The target is a putative ArsR family transcriptional regulator from Micrococcaceae.

Target sequence: MKQLVAPVMESETRQRIISLLYSAPQGPTEIASMLGLSQPYISNHLAALKSHHLVKCHREGRKAVYELEDEARVAMMAALASFERSPLDP

Starting nanobody, numbered sequentially along its chain: QLQLVESGGGLVQAGGSLRLSCTASGSTYSMGWFRQGPGKEREFVASIGGSGRYTYYADSVKGRFTISRDNAKNTLYLQMNSLKSEDTAVYYCAADAADRSGIFAFHWGKGTRVTVSS

Modelled complex:
């Protein structure tokens, strides 16, 4: 569980990228714009996430688009309590 | 906005079984169960991916609890077997869905209470 999501939890940039992908698939250009970071920098992080099987890439027209792997979503939910230190009030 | 409604909680004897349900008002990606026992922090129980292919369980429930879902009914299940007094808690349904949320901003139900008596 924690080992699967370690690449996310070890990098603030990757956490910010995952946060954007949680709600919707996104391309590198859109992610870079939203985070105020360079596109090559974002693309390198996406490649790393893909190599860890946390995201997958597909095409929408001419653009590459990334989305979270199903297993990554499951692992992130499982990790929530460990990292958020869930409050006693729901 | 997505709504999650849990049901199936109740009083059960130790060693018994109970099945919880959670119906979502719309499509979801991953879903899961958390619980909060008396005087304790909320803890993870189990999660399942949108396709139902991937599941994770907390060590304390592995082999006793089974998470599943029926996407045609937008419903999440938790089959709880070999219940122990330690399983007494309010059980909460959680889901991720398309919304303007961070990685920690899940949708939550109101909870359903499970009491395991000795």
């Amino acid at each position: 569980m924690k080992q699967l999501v370690a690449p996310v939890m070890e990098s603030e940039t990757r956490q910010r990228i995952i946060s954007l992908l949680y709600s919707a698939p996104q391309g590198p250009t859109e992610i870079a714009s939203m985070l105020g970071l360079s596109q090559p920098y974002i693309s390198n992080h996406l490649a790393a996430l893909k190599s860890h099987h946390l995201v997958k890439c597909h095409r929408e027209g001419r653009k590459a688009v990334y989305e979270l792997e199903d297993e990554a979503r499951v692992a992130m939910m499982a990790a929530l309590a460990s990292f958020e230190r869930s409050p006693l009030d729901p | 906005q997505l709504q999650l409604v849990e049901s199936g909680g109740g009083l059960v004897q130790a060693g018994g079984s109970l099945r919880l349900s959670c119906t979502a008002s719309g499509s979801t990606y991953s879903m899961g169960w958390f619980r909060q026992g008396p005087g304790k922090e909320r803890e993870f129980v189990a999660s399942i991916g949108g396709s139902g292919r991937y599941t994770y369980y907390a060590d304390s429930v592995k082999g006793r609890f089974t998470i599943s879902r029926d996407n045609a009914k937008n419903t999440l299940y938790l089959q709880m077997n070999s219940l122990k007094s330690e399983d007494t808690a309010v059980y909460y349904c959680a889901a991720d869905a398309a919304d303007r949320s961070g990685i920690f901003a899940f949708h939550w139900g109101k909870g359903t209470r499970v009491t395991v008596s000795s």

All structures and outcomes are computed rather than measured, with effects on binding judged from each predicted complex and its interface.

Does A98→G compromise binding relative to the starting template?

Prediction: No, it roughly matches it. Binder A98 only grazes target S23, and glycine sits just as lightly against target Y22, S23 and R73, so the methyl group seems to contribute little. Elsewhere, binder Y56 gains a hydrogen bond to target E71 but loses contact with target A78. The template, meaning the best design so far, stays as it is.

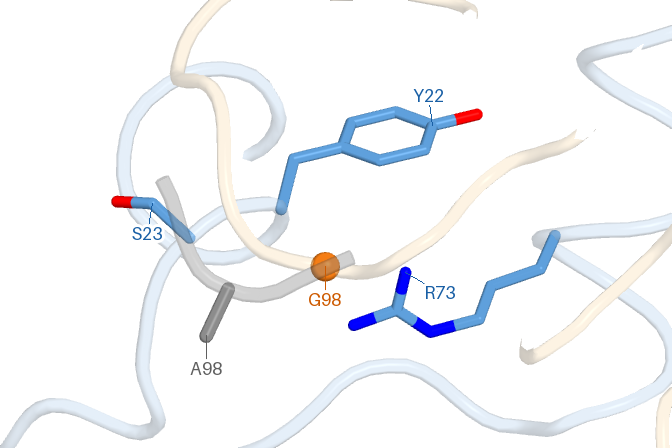
A98→G beside target Y22, S23 and R73, with the old side chain gray, the new one orange and target residues blue. These views use one predicted model apiece and draw its polar contacts as dashes; the text goes by what most predictions agree on, which may be fewer bonds.

Would you expect S30→Y + Y56→M + D96→V + F104→Y to help this binder engage the target?

Prediction: No, it should greatly hinder engagement. The design has no reliable bound pose. Valine cannot keep the salt bridge from binder D96 to target R73, and tyrosine adds a polar hydroxyl where binder F104 meets hydrophobic target M9, L80 and F83. Either could hurt, but the four changes cannot be separated.

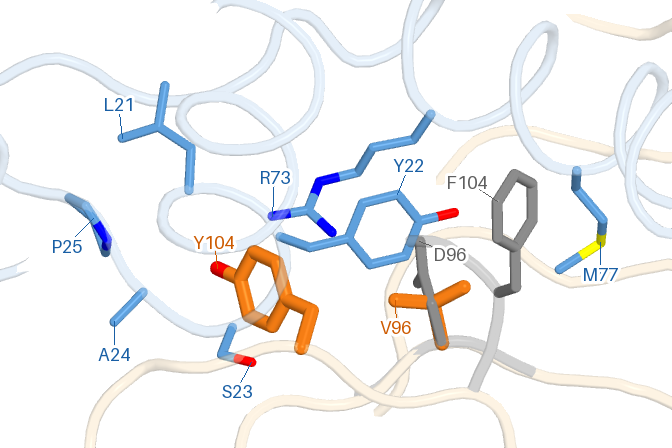
F104→Y and D96→V laid onto the template's pose, with target residues including Y22, R73 and M77.

Is A98→G + F106→Y harmful or helpful to the complex?

Prediction: Helpful. Binder Y106 keeps the ring's contacts with target M77 and L80 and adds a hydrogen bond to the M77 backbone. Binder Y56 also engages target E71. Since A98→G alone is about neutral and also brings that E71 hydrogen bond, the new hydroxyl probably accounts for the gain. Both changes enter the template.

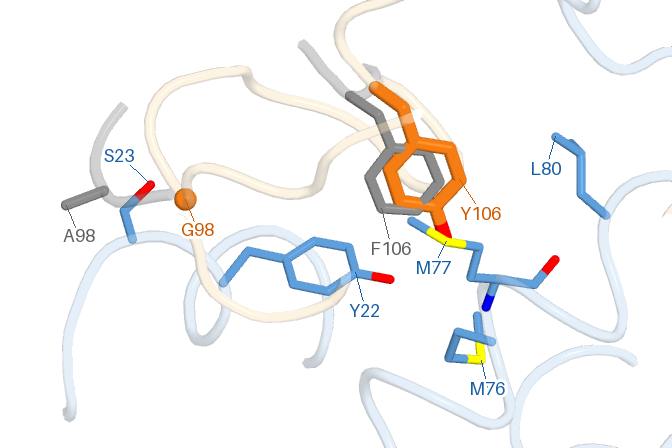
F106→Y and A98→G with target Y22, S23, M76, M77 and L80.

Is the M31→V + G32→F + S47→M + Y56→I design a stronger or weaker binder than the template?

Prediction: Much weaker. No convincing complex emerges. In the template, binder S47 hydrogen-bonds to the backbone of target V74, and binder Y56 to target E71; both replacements lack a hydroxyl. Binder M31 and G32 lie near target M77, where a new ring might not fit. Any of these could contribute.

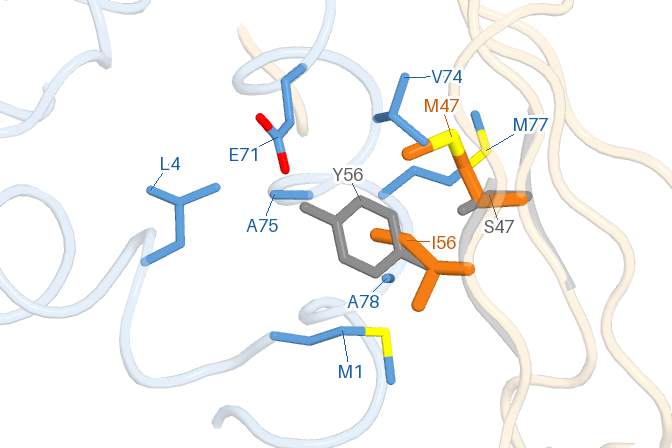
Y56→I and S47→M laid onto the template's pose, with target residues including E71, V74 and M77.

Suppose someone swaps in Y29→D. Is that an upgrade for binding?

Prediction: No, a large downgrade. Binder Y29 rests against target R73, and aspartate replaces this contact with a salt bridge. Meanwhile, binder S30 loses its contact with that arginine, and binder Y56 lets go of target E71. An exposed charge pair apparently cannot make up for the broad aromatic surface and the neighboring contacts it may support.

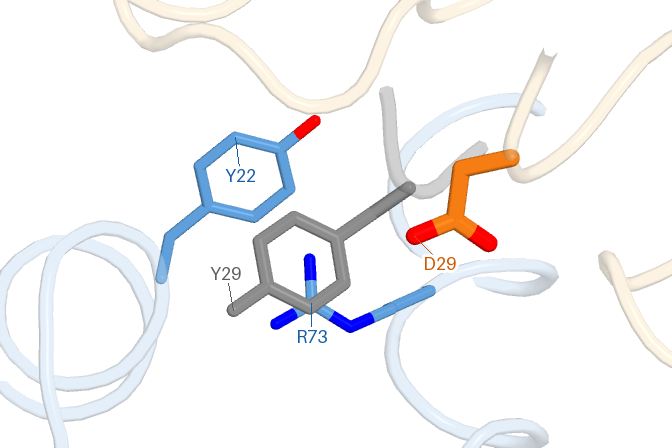
Y29→D with target Y22 and R73.

Would the Y56→M design be a stronger or a weaker candidate for binding the target?

Prediction: Stronger, it seems. Methionine gives up tyrosine's contact and hydrogen bond with target E71, but keeps target M1, V74, A75 and A78 and reaches target L4. A flexible, nonpolar side chain plausibly fits this hydrophobic patch better than a rigid ring. The change joins the template, even though it also appears in an earlier, unsuccessful combination.

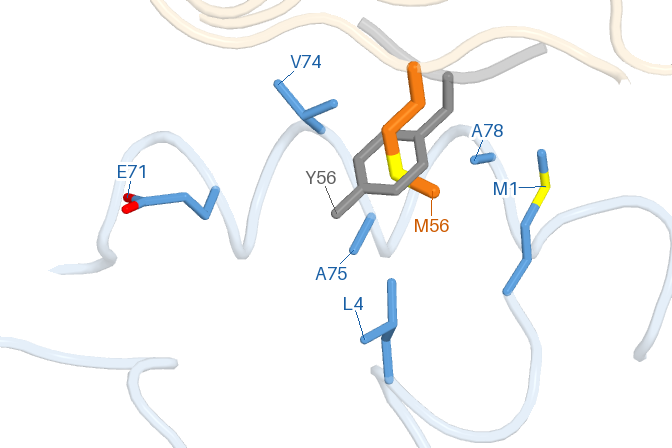
Y56→M with target M1, L4, E71, V74, A75 and A78.

Does D96→E + Y106→W compromise binding relative to the template?

Prediction: Yes, severely. The binder can no longer be placed with confidence. Both changes look conservative, yet both add size. Glutamate may be too long to reproduce the salt bridge to target R73, while tryptophan lacks the hydroxyl suited to the backbone of target M77. Which matters more is unresolved.

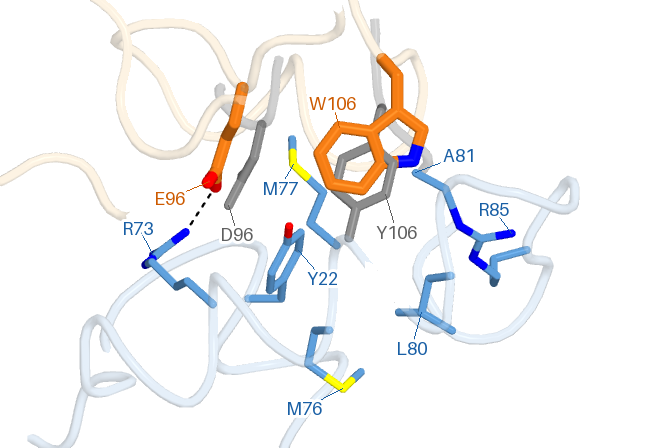
Y106→W and D96→E with target residues including Y22, R73, M77 and L80.

Would you expect G50→K + I103→A + F104→W + Y106→L to help the binder engage the target?

Prediction: No, it should hinder engagement. Binder I103 nestles among target M9, Q15, I18, S19, Y22 and M76, whereas alanine merely brushes Y22. Binder L106 loses target L80 and the hydrogen bond to target M77. Binder W104 still reaches target M76 and L80, and binder K50 keeps the backbone hydrogen bond to target D70. Reduced packing at 103 and 106 is a plausible cause, though neither is tested alone.

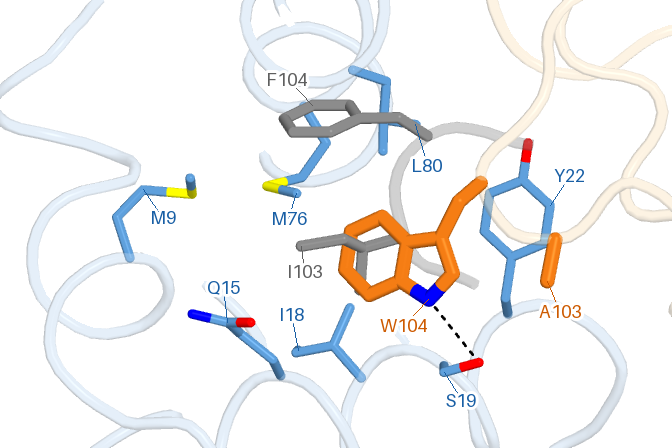
F104→W and I103→A with target residues including I18, S19, Y22, M76 and L80.

Is Y29→E + M56→V + A94→Y + F104→V harmful or helpful to the complex?

Prediction: Very harmful. With no dependable pose, only the old contacts offer clues. The design removes the ring beside target R73, shortens the side chains facing target V74 and L80, and adds bulk near target M77. The acid at binder position 29 recalls Y29→D, but the blame may be shared.

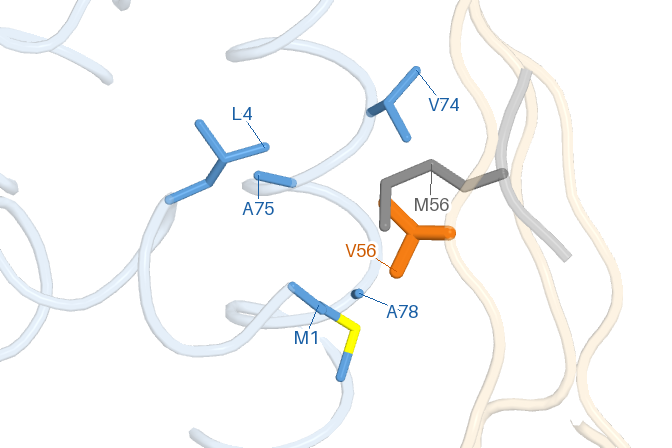
M56→V with target M1, L4, V74, A75 and A78.

Is the G50→R + A97→S + R100→S + I103→L design a stronger or weaker binder than the template?

Prediction: Stronger. Binder R100 has no lasting target contact, whereas S100 forms a backbone hydrogen bond to target S23. Binder L103 keeps most of isoleucine's packing, and its backbone hydrogen bond moves from target Y22 to S19. Target Y22 now bonds to binder Y106. Binder R50 retains the backbone bond to target D70, and binder S97 makes only glancing contact.

Binder G102 loses its bond to target S19, and binder M56 loses target L4. On balance the loop seems better seated, although no single change can take the credit. All four enter the template.

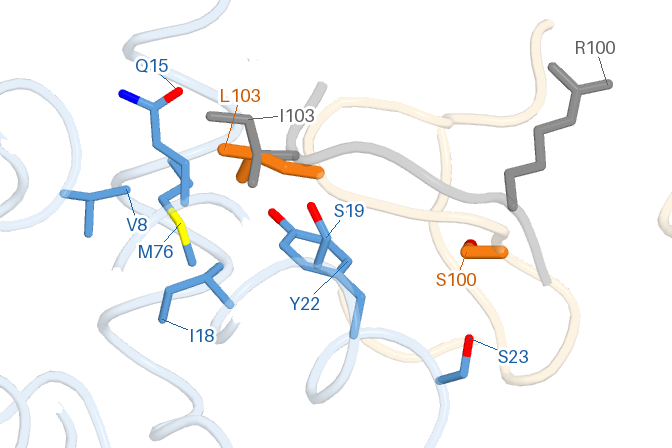
I103→L and R100→S with target residues including I18, S19, Y22, S23 and M76.

Suppose someone swaps in F104→K. Is that an upgrade for binding?

Prediction: No, a steep downgrade. Binder F104 lies against target M76, L80 and F83. Lysine leaves this patch and only skims target D89, while binder L103 loses packing against target Q15 and S19. The patch likely rejects a charge because burying one means stripping away its water.

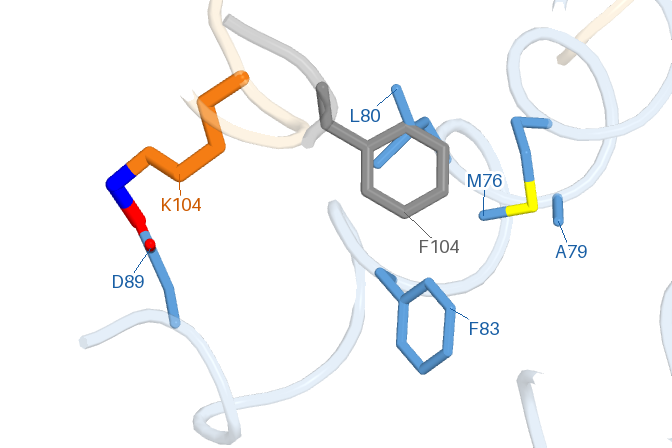
F104→K with target M76, A79, L80, F83 and D89.

Would Y29→R + G49→R + R50→Y + F104→D make a stronger or a weaker candidate?

Prediction: Far weaker, it seems. The design finds no trustworthy pose. Possible causes include repulsion between binder R29 and target R73, crowding where binder G49 approaches target D70 and V74, and a charge at binder position 104 facing the hydrophobic patch.

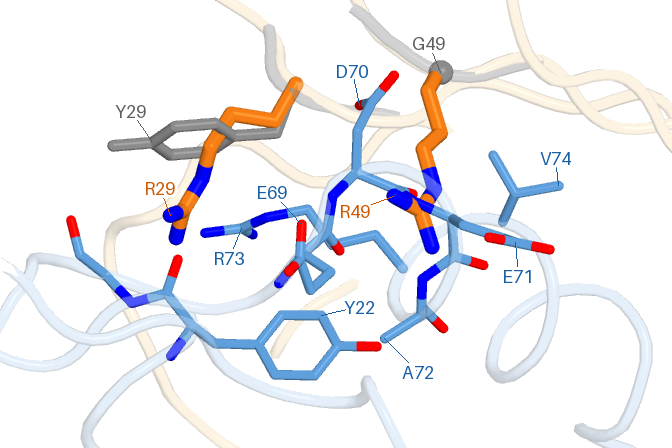
G49→R and Y29→R laid onto the template's pose, with target residues including D70, R73 and V74.

Does G49→H compromise binding relative to the template?

Prediction: Yes, badly. This change alone leaves the binder's placement uncertain. Binder G49 makes only faint contact with target D70 and V74, so lost contacts do not explain the result. Glycine may allow a close approach or a backbone shape that histidine cannot.

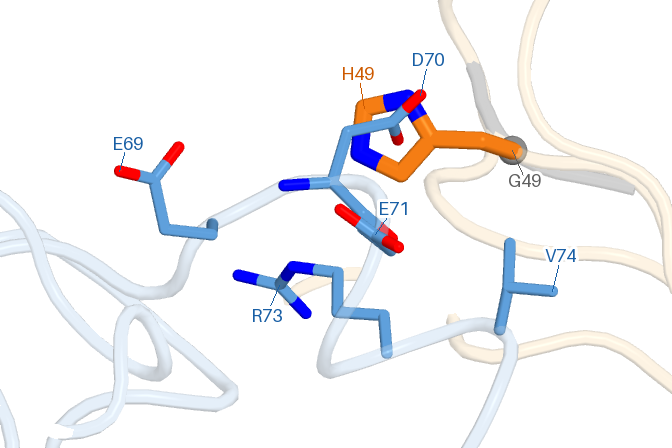
G49→H laid onto the template's pose, with target E69, D70, E71, R73 and V74.

Would you expect R50→F + Y54→F + L103→S + F104→N to help the binder engage the target?

Prediction: No, engagement should suffer greatly. Binder F50 and F54 preserve the earlier contacts around target D70, but polar S103 and N104 lose the surface formed by target I18, M76, L80 and F83. The pose shifts, breaking the salt bridge from binder R42 to target E84 and separating binder W108 from target L80. The lost hydrophobic pair is the likeliest explanation, though it is not isolated.

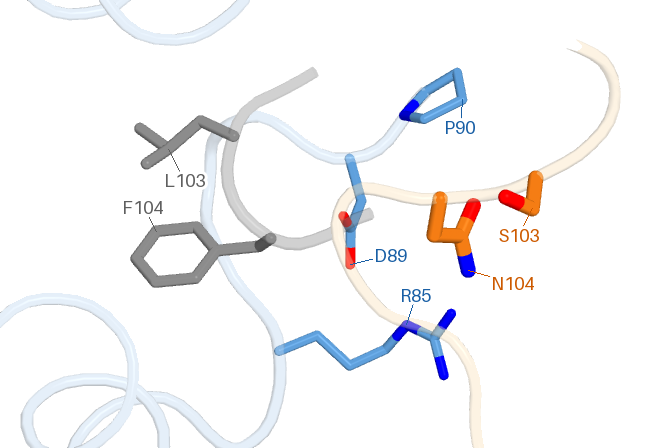
L103→S and F104→N, with the old binder laid onto the new pose beside target R85, D89 and P90.

Is S51→R + F104→L harmful or helpful to the complex?

Prediction: Very harmful. Arginine loses the hydrogen bond from binder S51 to target D70, and binder Y54 slips off that aspartate too. Leucine, though hydrophobic, only grazes target M76 and misses target L80 and F83. Binder L103 also loses its bond to target S19. Shape may matter alongside hydrophobicity at 104, but either change could drive the decline.

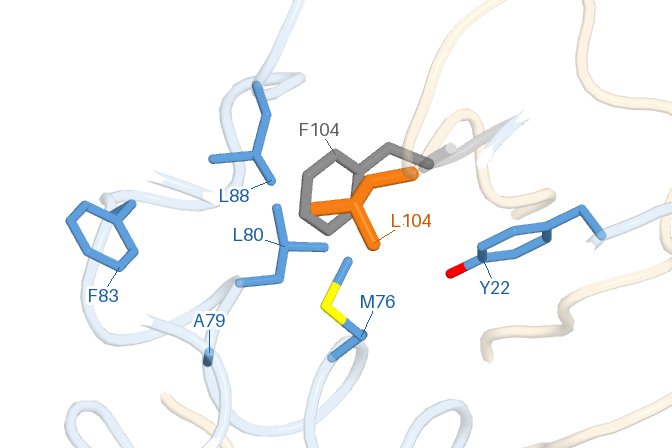
F104→L with target residues including M76, L80 and F83.

Is the G32→M + D96→I design a stronger or weaker binder than the template?

Prediction: Much weaker. No well-defined complex results. Binder D96 touches target Y22 and pairs with target R73, and isoleucine cannot supply that charge. Methionine may also crowd the space between binder position 32 and target M77. Their separate effects are unknown.

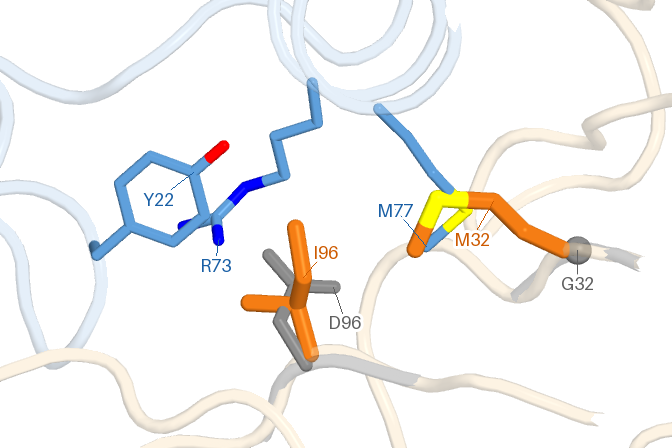
D96→I and G32→M laid onto the template's pose, with target Y22, R73 and M77.

Suppose someone swaps in M56→Y + Y106→I. Is that an upgrade for binding?

Prediction: No, a major downgrade. Binder Y56 regains its hydrogen bond to target E71 but misses target A78, reversing an earlier favorable change. Binder I106 keeps only target L80, losing the packing against target M77 and the hydrogen bonds to target Y22 and M77. Both changes probably contribute.

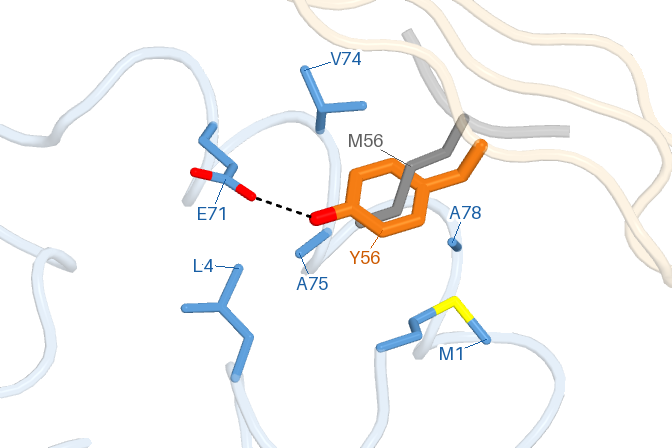
M56→Y with target M1, L4, E71, V74, A75 and A78.

The best design overall carries G50→R + Y56→M + A97→S + A98→G + R100→S + I103→L + F106→Y. It is predicted to bind far better than the starting nanobody, and its interface is modelled with confidence.

Final sequence: QLQLVESGGGLVQAGGSLRLSCTASGSTYSMGWFRQGPGKEREFVASIGRSGRYTMYADSVKGRFTISRDNAKNTLYLQMNSLKSEDTAVYYCAADSGDSSGLFAYHWGKGTRVTVSS

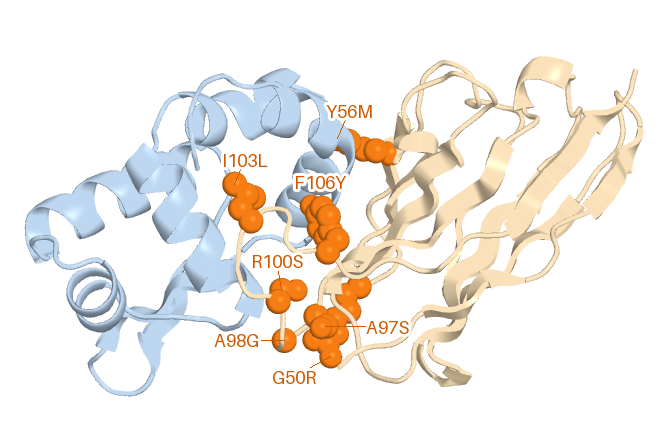
The whole final complex, with the target pale blue, the binder pale orange and side chains that differ from the start as orange spheres.

The predictions favor a binder that covers the target's hydrophobic helical surface and places hydrogen bonds around it. That means phenylalanine at binder position 104 against target M76, L80 and F83, leucine or isoleucine at 103 against target I18 and Y22, and methionine at 56 against target V74, A75 and A78. Tyrosine at binder position 106 supplies both packing and hydrogen bonds. Binder F34, F44 and W108 complete this surface, though they are never varied.

Around target R73, the predictions favor the binder's aromatic Y29 and short, acidic D96. Binder S47 and S51 provide compact hydrogen-bonding groups for the target's V74 backbone and D70, while binder R42 pairs with target E84. The support for binder D96, S47 and S51 comes only from combined changes, and R42 is untested.

The clearest things to avoid in the binder are aspartate at 29, histidine in place of G49 and lysine at 104. More tentatively, the predictions disfavor bulk at 32, small or polar side chains at 103, and any loss of the ring at 104 or the tyrosine at 106.